Minibinder variants against a CoA-binding domain-containing protein

Target sequence: MPLTNDKDIADVLRSVKTIALLGASHKPQRPSYQVMAFLLEHGYTVIPVNPALAGTQLQGQLVYASLEAIPQSIDMVDVFRNASFLPAIVEKTLQKAIGIIWTQLDVVDEAAGTHAENNGVKIIMDRCPAIEWPRLRQLGLL

Starting binder sequence: VSDSDDNPDENNPETVQGMRWEVMLAYFARVRALERGDEPLAEAYDAYERALERELEALRRRLAQ

A model of the two together, with the target as the first chain:
């Protein structure tokens, strides 16, 4: 089951450092752009992934074509892709030995989430880190 | 240039997903207005966010029927 209690979600946000952001956009009006900016501002390393933008810079970060192309260790995958991509994203996460997947609002596939958890990957689903971070801070959990 | 924002429902006010993303974008706009010290604009975005939340709740009730 996806993580839903505030302490578990806060523990993830405290422990991760390097986040691969799948579905990165160069359009400031898109949620993925805004959340990337938020995460960078709050001290996370954010590695944007978008095959169409690969090799360019986005908010000062080199864009990679795929999760597999990233040479650094990754603590968490942050998903702004259509939920139909979640099964493939789970497989790639397992192949790279990444321990955490976070999916954005309405990016939901419960079967893919169950598959990830059965293989030891923590799942946060249907949440926005730019909303959760200040909320959990106010509760004293960050 | 094609990128990862090819989900047509993300900003569609006729779907739950699009309305949830629109609420989130209104929240970000309010935060940005506050950072600039533009309190009237921040108040406008707060009111817009509340209106969107009411519309989202109404949509959810209709879909549950």
């Amino acid at each position: 089951m996806p993580l839903t209690n505030d302490k578990d979600i806060a523990d993830v946000l405290r422990s991760v450092k390097t986040i691969a952001l799948l579905g990165a956009s160069h359009k400031p009006q898109r949620p993925s752009y805004q959340v990337m900016a938020f995460l960078l501002e709050h001290g996370y390393t954010v590695i944007p992934v978008n095959p169409a933008l690969a090799g360019t810079q986005l908010q000062g970060q080199l864009v990679y074509a795929s999760l597999e192309a990233i040479p650094q260790s990754i603590d968490m995958v942050d998903v702004f892709r259509n939920a139909s991509f979640l099964p493939a994203i789970v497989e790639k996460t397992l192949q790279k030995a990444i321990g955490i997947i976070w999916t954005q609002l309405d990016v939901v596939d419960e079967a893919a989430g169950t598959h990830a958890e059965n293989n030891g990957v923590k799942i946060i689903m249907d949440r926005c880190p730019a909303i959760e971070w200040p909320r959990l801070r106010q509760l004293g959990l960050l | 240039v094609s990128d990862s924002d090819d989900n047509p429902d993300e900003n569609n006010p006729e779907t739950v997903q699009g309305m949830r993303w629109e609420v989130m974008l209104a929240y970000f706009a309010r935060v940005r207005a506050l950072e600039r010290g533009d309190e009237p604009l921040a108040e406008a975005y707060d009111a817009y966010e509340r209106a969107l939340e009411r519309e989202l709740e109404a949509l959810r009730r209709r879909l549950a029927q």

All structures and binding effects here are computed predictions that would need confirming by experiment.

1. How does predicted affinity change with p.Leu25Phe in the binder? Prediction: It holds steady. The mutation swaps a branched hydrophobic side chain in the binder's first helix for an aromatic ring. Neither version has a reliably modelled position on the target, so there are no contacts to compare. The starting design remains the running best.

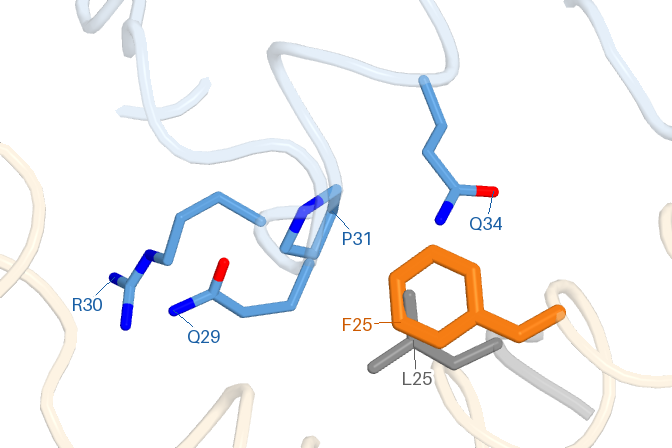
The p.Leu25Phe site with target Gln29, Arg30, Pro31 and Gln34, showing the old side chain in gray, the new one in orange and target residues in blue. Each close-up shows one of several predicted models, with close polar atoms joined by dashes; some don't hold up in repeat predictions, and the text doesn't count them.

2. Would p.Met24Ala be expected to raise or lower binding relative to the running best? Prediction: Raise it, most likely by a wide margin. With methionine at this helix position, the binder's placement is uncertain. With alanine it settles into place, the small methyl group just grazing target Leu105 and Ile131. Methionine may simply be too long to let the helix lie against this hydrophobic surface. Ala24 is carried forward.

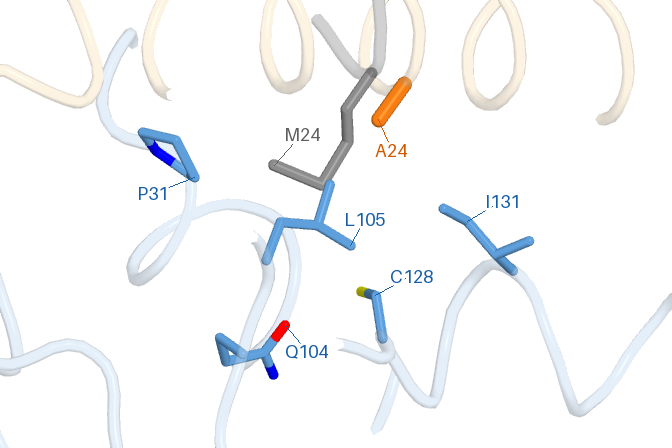
The p.Met24Ala site with target Pro31, Leu105, Cys128 and Ile131.

3. What does p.Ser4Asp mean for binding? Prediction: Essentially unaltered binding. Ser4, in the binder's N-terminal loop, only brushes target Asn50 and Ala52, and aspartate finds no lasting partner. Little appears to be lost or gained, and Ser4 stays.

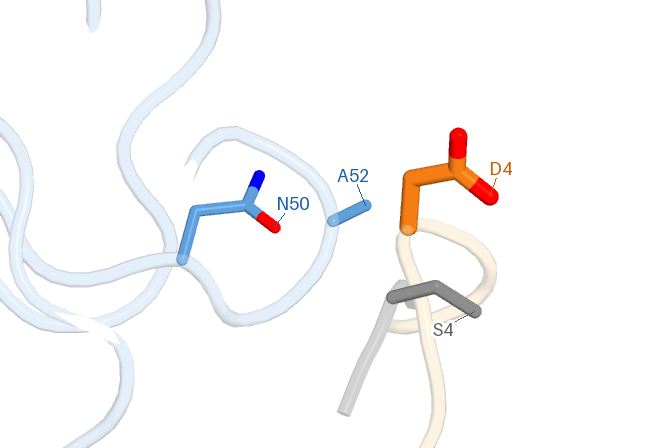
The p.Ser4Asp site with target Asn50 and Ala52.

4. Does p.Asn11Asp improve or worsen binding? Prediction: Neither; it looks neutral. Binder loop residue Asn11 hydrogen-bonds to target Arg30 and the backbone of Gln29. Aspartate still bonds to Gln29 and forms a salt bridge with Arg30, but binder Glu10 loses its own bridge to that arginine. One charge pair seems to replace another, and the mutation is not kept.

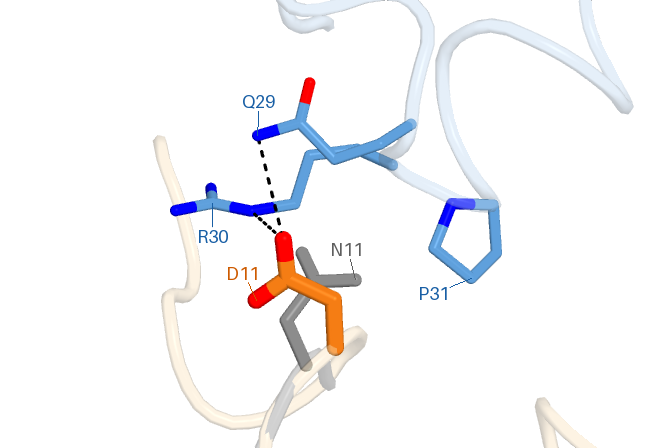
The p.Asn11Asp site with target Gln29, Arg30 and Pro31.

5. True or false: the p.Ala24Leu variant binds less tightly than the running best? Prediction: True, it binds less tightly. Leucine presses against target Pro31, Leu105, Cys128 and Ile131, where alanine makes only light contact. Other contacts rearrange, however: some form, while binder Gln17 loses its hydrogen bond to target Leu105 and binder Trp21 leaves target Val35. Together with the methionine result, this suggests that bulk here disturbs the seating of the helix. Ala24 stays.

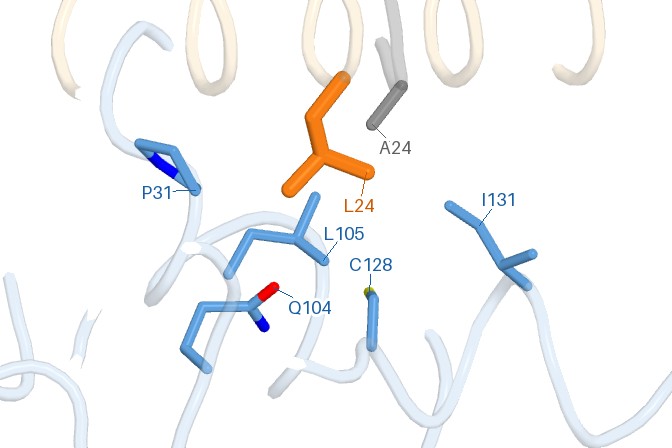
The p.Ala24Leu site with target Pro31, Leu105, Cys128 and Ile131.

6. Is binding gained or reduced with p.Gln17Ile? Prediction: Neither; it is about the same. In the binder helix, Gln17 rests against target Asp106 and hydrogen-bonds to the backbone of Leu105. Isoleucine keeps the Asp106 contact, but its side chain cannot make that bond. New loop contacts, including a bond from binder Asn7 to the target Arg81 backbone, may compensate. The running best is unchanged.

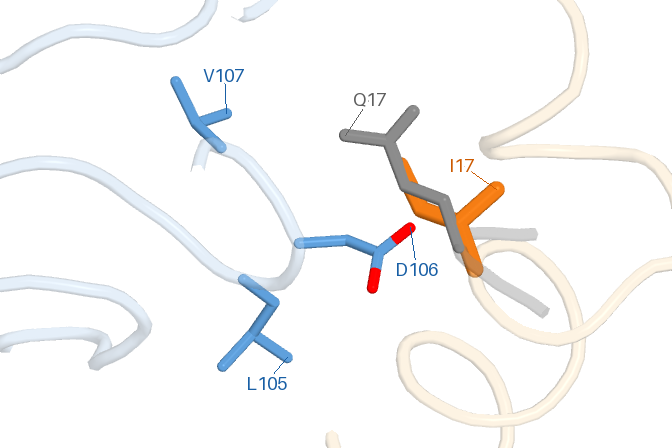
The p.Gln17Ile site with target Leu105, Asp106 and Val107.

7. What happens to predicted affinity with p.Arg20Ala? Prediction: It falls sharply. Arg20 reaches from the binder helix across target Leu105 to form salt bridges with Asp106 and Asp126. Alanine has neither the reach nor the charge, and the binder can no longer be placed with confidence. The arginine looks like an anchor on this acidic patch and is retained.

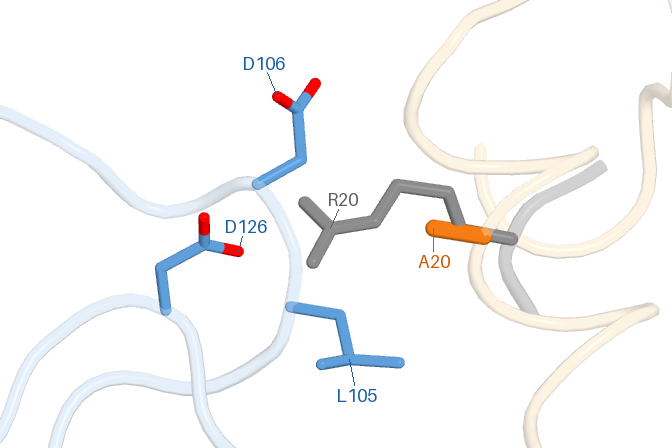
The p.Arg20Ala site with target Leu105, Asp106 and Asp126.

8. Should p.Gln17Arg raise or lower binding compared with the running best? Prediction: Lower it, most likely. Arginine lies against target Asp106 without forming a salt bridge, and glutamine's bond to the target Leu105 backbone disappears. Isoleucine loses that bond without penalty, so the cost more plausibly comes from arginine's length or its charge near binder Arg20. Gln17 stays.

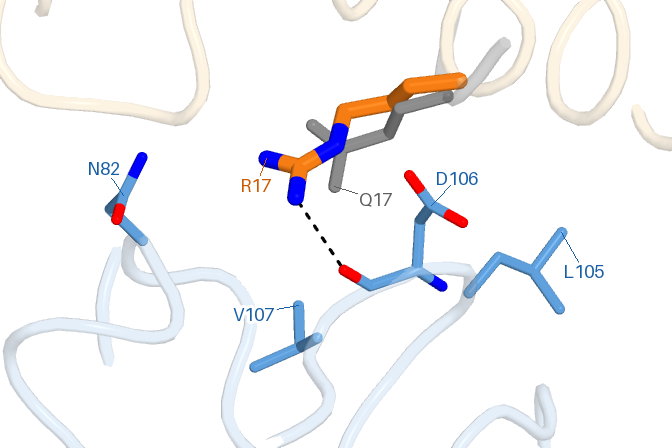
The p.Gln17Arg site with target Asn82, Leu105, Asp106 and Val107.

9. What is the binding consequence of p.Asp6Tyr + p.Asn7Tyr? Prediction: Reduced binding. In the binder loop, Asp6 has no stable partner, while the Asn7 backbone bonds to target Arg30. Tyr6 now meets target Gly23, Pro51 and Arg81, and Tyr7 meets Phe80, Arg81, Val107 and the Leu105 backbone. Yet binder positions 7 and 11 both lose their hydrogen bonds to Arg30. The added bulk may not repay that loss, though neither mutation can be blamed individually. Both are dropped.

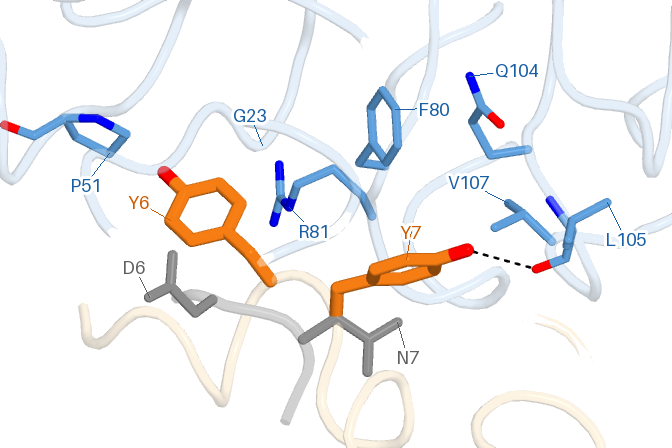
The p.Asp6Tyr + p.Asn7Tyr sites with target Gly23, Pro51, Phe80, Arg81, Leu105 and Val107.

10. Is binding to the target improved or worsened by p.Val1Asn + p.Asp3Thr? Prediction: Improved. At the tip of the binder loop, Val1 skims target Arg81, whereas Asn1 has no persistent contact. Thr3, like the aspartate before it, only brushes the target around Asn50 and Ala52. These faint contacts do not explain the gain. The pair is carried forward.

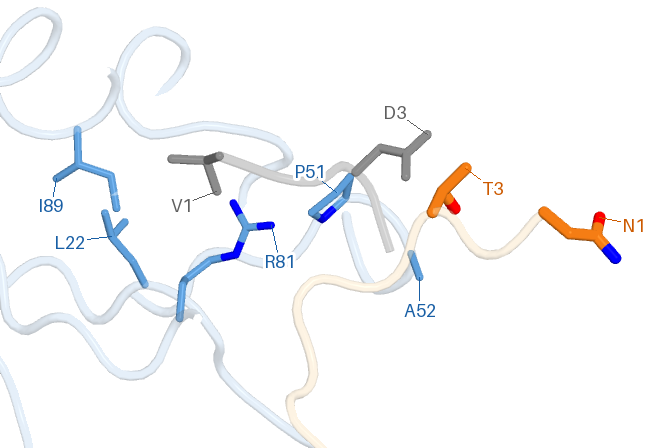
The p.Val1Asn + p.Asp3Thr sites with target Pro51, Ala52 and Arg81.

11. True or false: p.Asp5Thr + p.Asn7Ser + p.Leu25Phe + p.Tyr27Glu weakens binding? Prediction: True, and by a lot. In the running best, loop residue Asp5 forms a salt bridge with target Arg81 and helix residue Tyr27 leans on target Ile131, while binder Asn7 and Leu25 make only glancing contacts. The variant has no dependable docked arrangement. Removing a charge pair and putting a carboxylate beside a hydrophobic residue could both hurt, but the effects cannot be separated. The set is discarded.

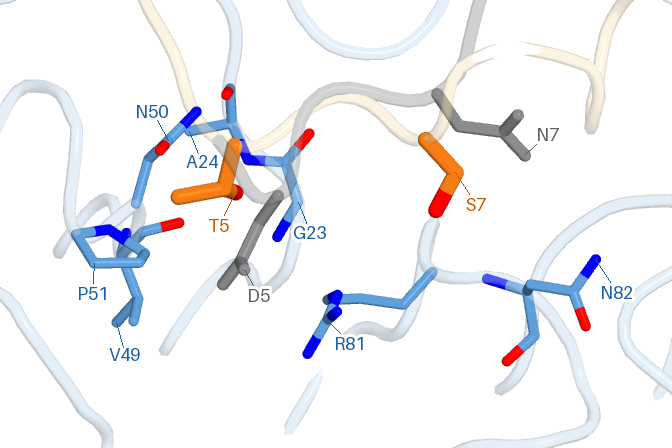
The p.Asp5Thr + p.Asn7Ser sites, with the variant laid onto the earlier design's pose, near target Asn50, Pro51, Arg81 and Asn82.

12. Is binding gained or reduced with p.Phe28Lys? Prediction: Greatly reduced. Phe28 in the binder helix covers target Ala130 and Ile131. With lysine, no convincing complex emerges, probably because a charged amine is a poor match for that nonpolar patch. The running best keeps Phe28.

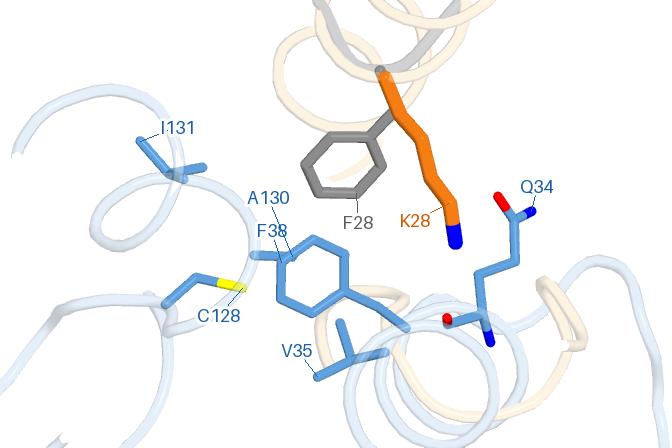
The p.Phe28Lys variant laid onto the earlier design's pose, with target Gln34, Phe38, Ala130 and Ile131.

13. How does predicted affinity respond to p.Phe28Met? Prediction: It rises. Methionine keeps the contact with target Ala130 and touches Gln34 in place of Ile131. It is nonpolar like phenylalanine, but its flexible chain may fit the surface more easily. Lysine is flexible too, so flexibility seems useful here only in a hydrophobic side chain. Met28 is carried forward.

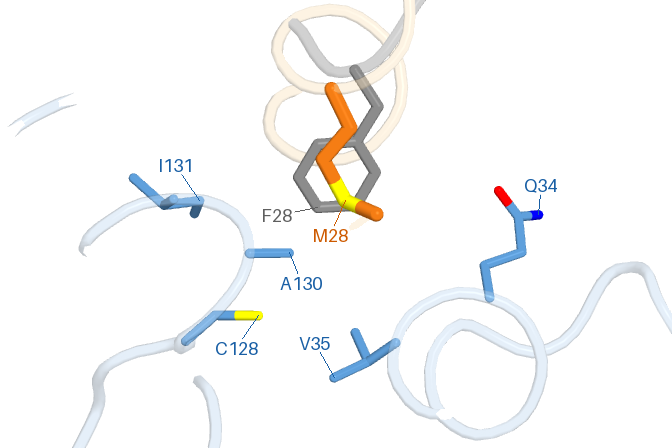
The p.Phe28Met site with target Gln34, Val35, Ala130 and Ile131.

14. Relative to the running best, would p.Glu10Asp raise or lower binding? Prediction: Lower it, most likely. Binder loop residue Glu10 sits against target Pro31 and Phe80, while aspartate manages only a light touch on Arg30. The binder shifts, gaining contacts through its Asn7 and Pro8 but losing those between its Asp5 and target Asn50 and Pro51. Since the charge is the same, glutamate's extra methylene probably matters. Glu10 stays.

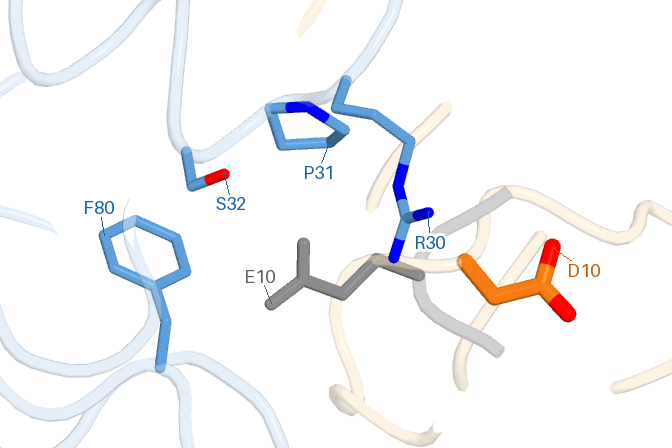
The p.Glu10Asp site with target Arg30, Pro31, Ser32 and Phe80.

15. What does p.Asn1Val + p.Pro8Asp + p.Glu10Ala + p.Asn11Asp do to binding? Prediction: Reduces it. All four lie in the binder loop. Position 1 loses contact with target Pro51, position 8 remains marginal, and Ala10 gives up glutamate's close fit against target Pro31 and Phe80. Asp11 trades hydrogen bonds to target Gln29 and Arg30 for a salt bridge with Arg30. Shortening residue 10 is a plausible cause given step 14, but it is not isolated here. None is kept.

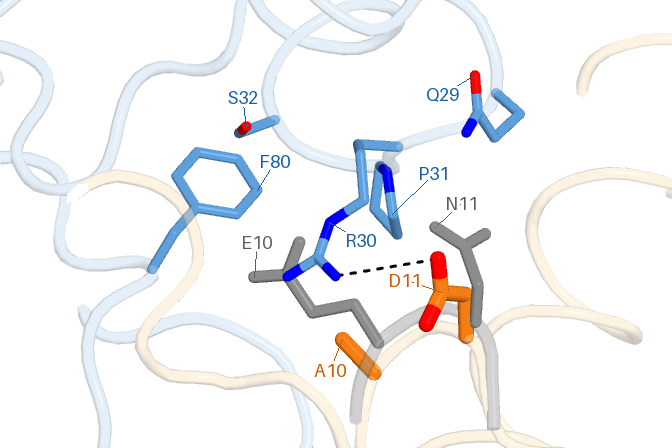
The p.Glu10Ala + p.Asn11Asp sites with target Gln29, Arg30, Pro31 and Phe80.

16. Does p.Thr3Asp + p.Ser4Asp + p.Gln17Ile + p.Leu25Phe improve or worsen binding? Prediction: Improves it. In the binder loop, Asp3 replaces threonine's faint contacts with a salt bridge to target Arg81. Asp4 gives up serine's bond to target Asn50, bonds to Ser25 and Arg30, and pairs with Lys27. Binder Asp5 also turns to that lysine. In the helix, Ile17 exchanges a hydrogen bond for nonpolar contact with target Leu105, and Phe25 reaches target Pro31 as well as Gln34. The mutations at 4, 17 and 25 each look neutral alone in earlier backgrounds, so the gain may depend on context or combination. All four are kept.

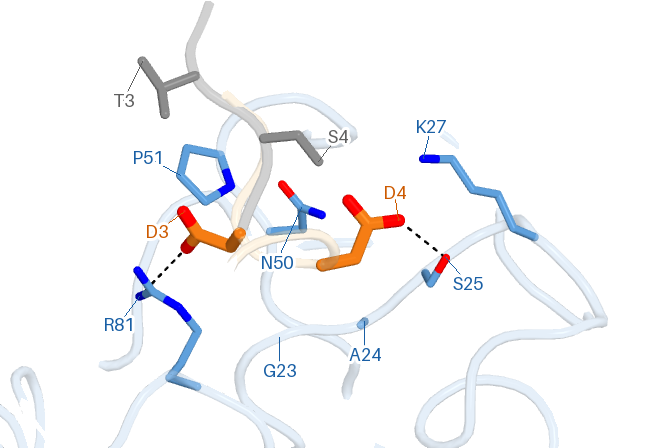
The p.Thr3Asp + p.Ser4Asp sites, with the old binder laid onto the new pose, near target Ser25, Lys27, Asn50, Pro51 and Arg81.

The best design overall comes from step 16 and is predicted to bind far better than the start. With position 3 back to aspartate, its net changes are p.Val1Asn + p.Ser4Asp + p.Gln17Ile + p.Met24Ala + p.Leu25Phe + p.Phe28Met.

Final binder sequence: NSDDDDNPDENNPETVIGMRWEVAFAYMARVRALERGDEPLAEAYDAYERALERELEALRRRLAQ

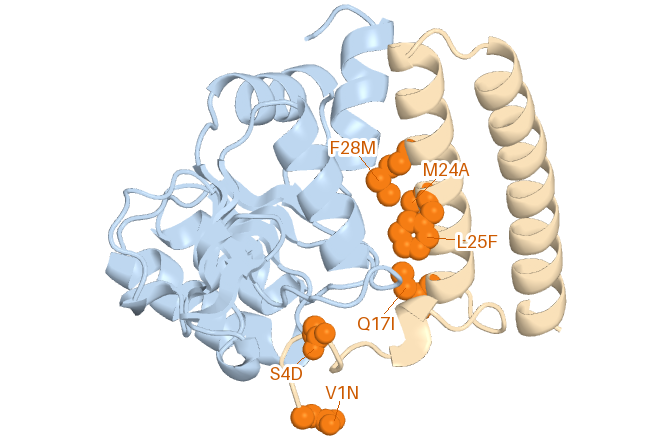
The final complex, with the target in pale blue, the binder in pale orange and side chains that differ from the start as orange spheres.

For this target, the predictions favor a helix with a closely fitting hydrophobic face. That means a small residue at binder position 24 against target Ile131, a pliable nonpolar one at 28 against target Phe38 and Ala130, and arginine at 20 to reach target Asp126. Binder Ile17 and Phe25 suit this face, though neither shows a benefit alone. Binder Trp21 nestles among target Pro31, Val35, Phe80 and Leu105, while binder Tyr27, Val31, Arg32 and Glu35 extend the interface. None of these five is varied on its own, so their value is inferred from modelled contacts.

In the loop, the predictions favor aspartates at binder positions 3 to 6 facing target Lys27 and Arg81, the full length of glutamate at 10, and hydrogen-bonding residues at 7 and 11. They disfavor bulk at 24, lysine at 28, arginine at 17, paired tyrosines at 6 and 7, and trimming Arg20 or Glu10. A larger side chain can touch more of this target and still lower predicted affinity, so it is worth checking which contacts it displaces.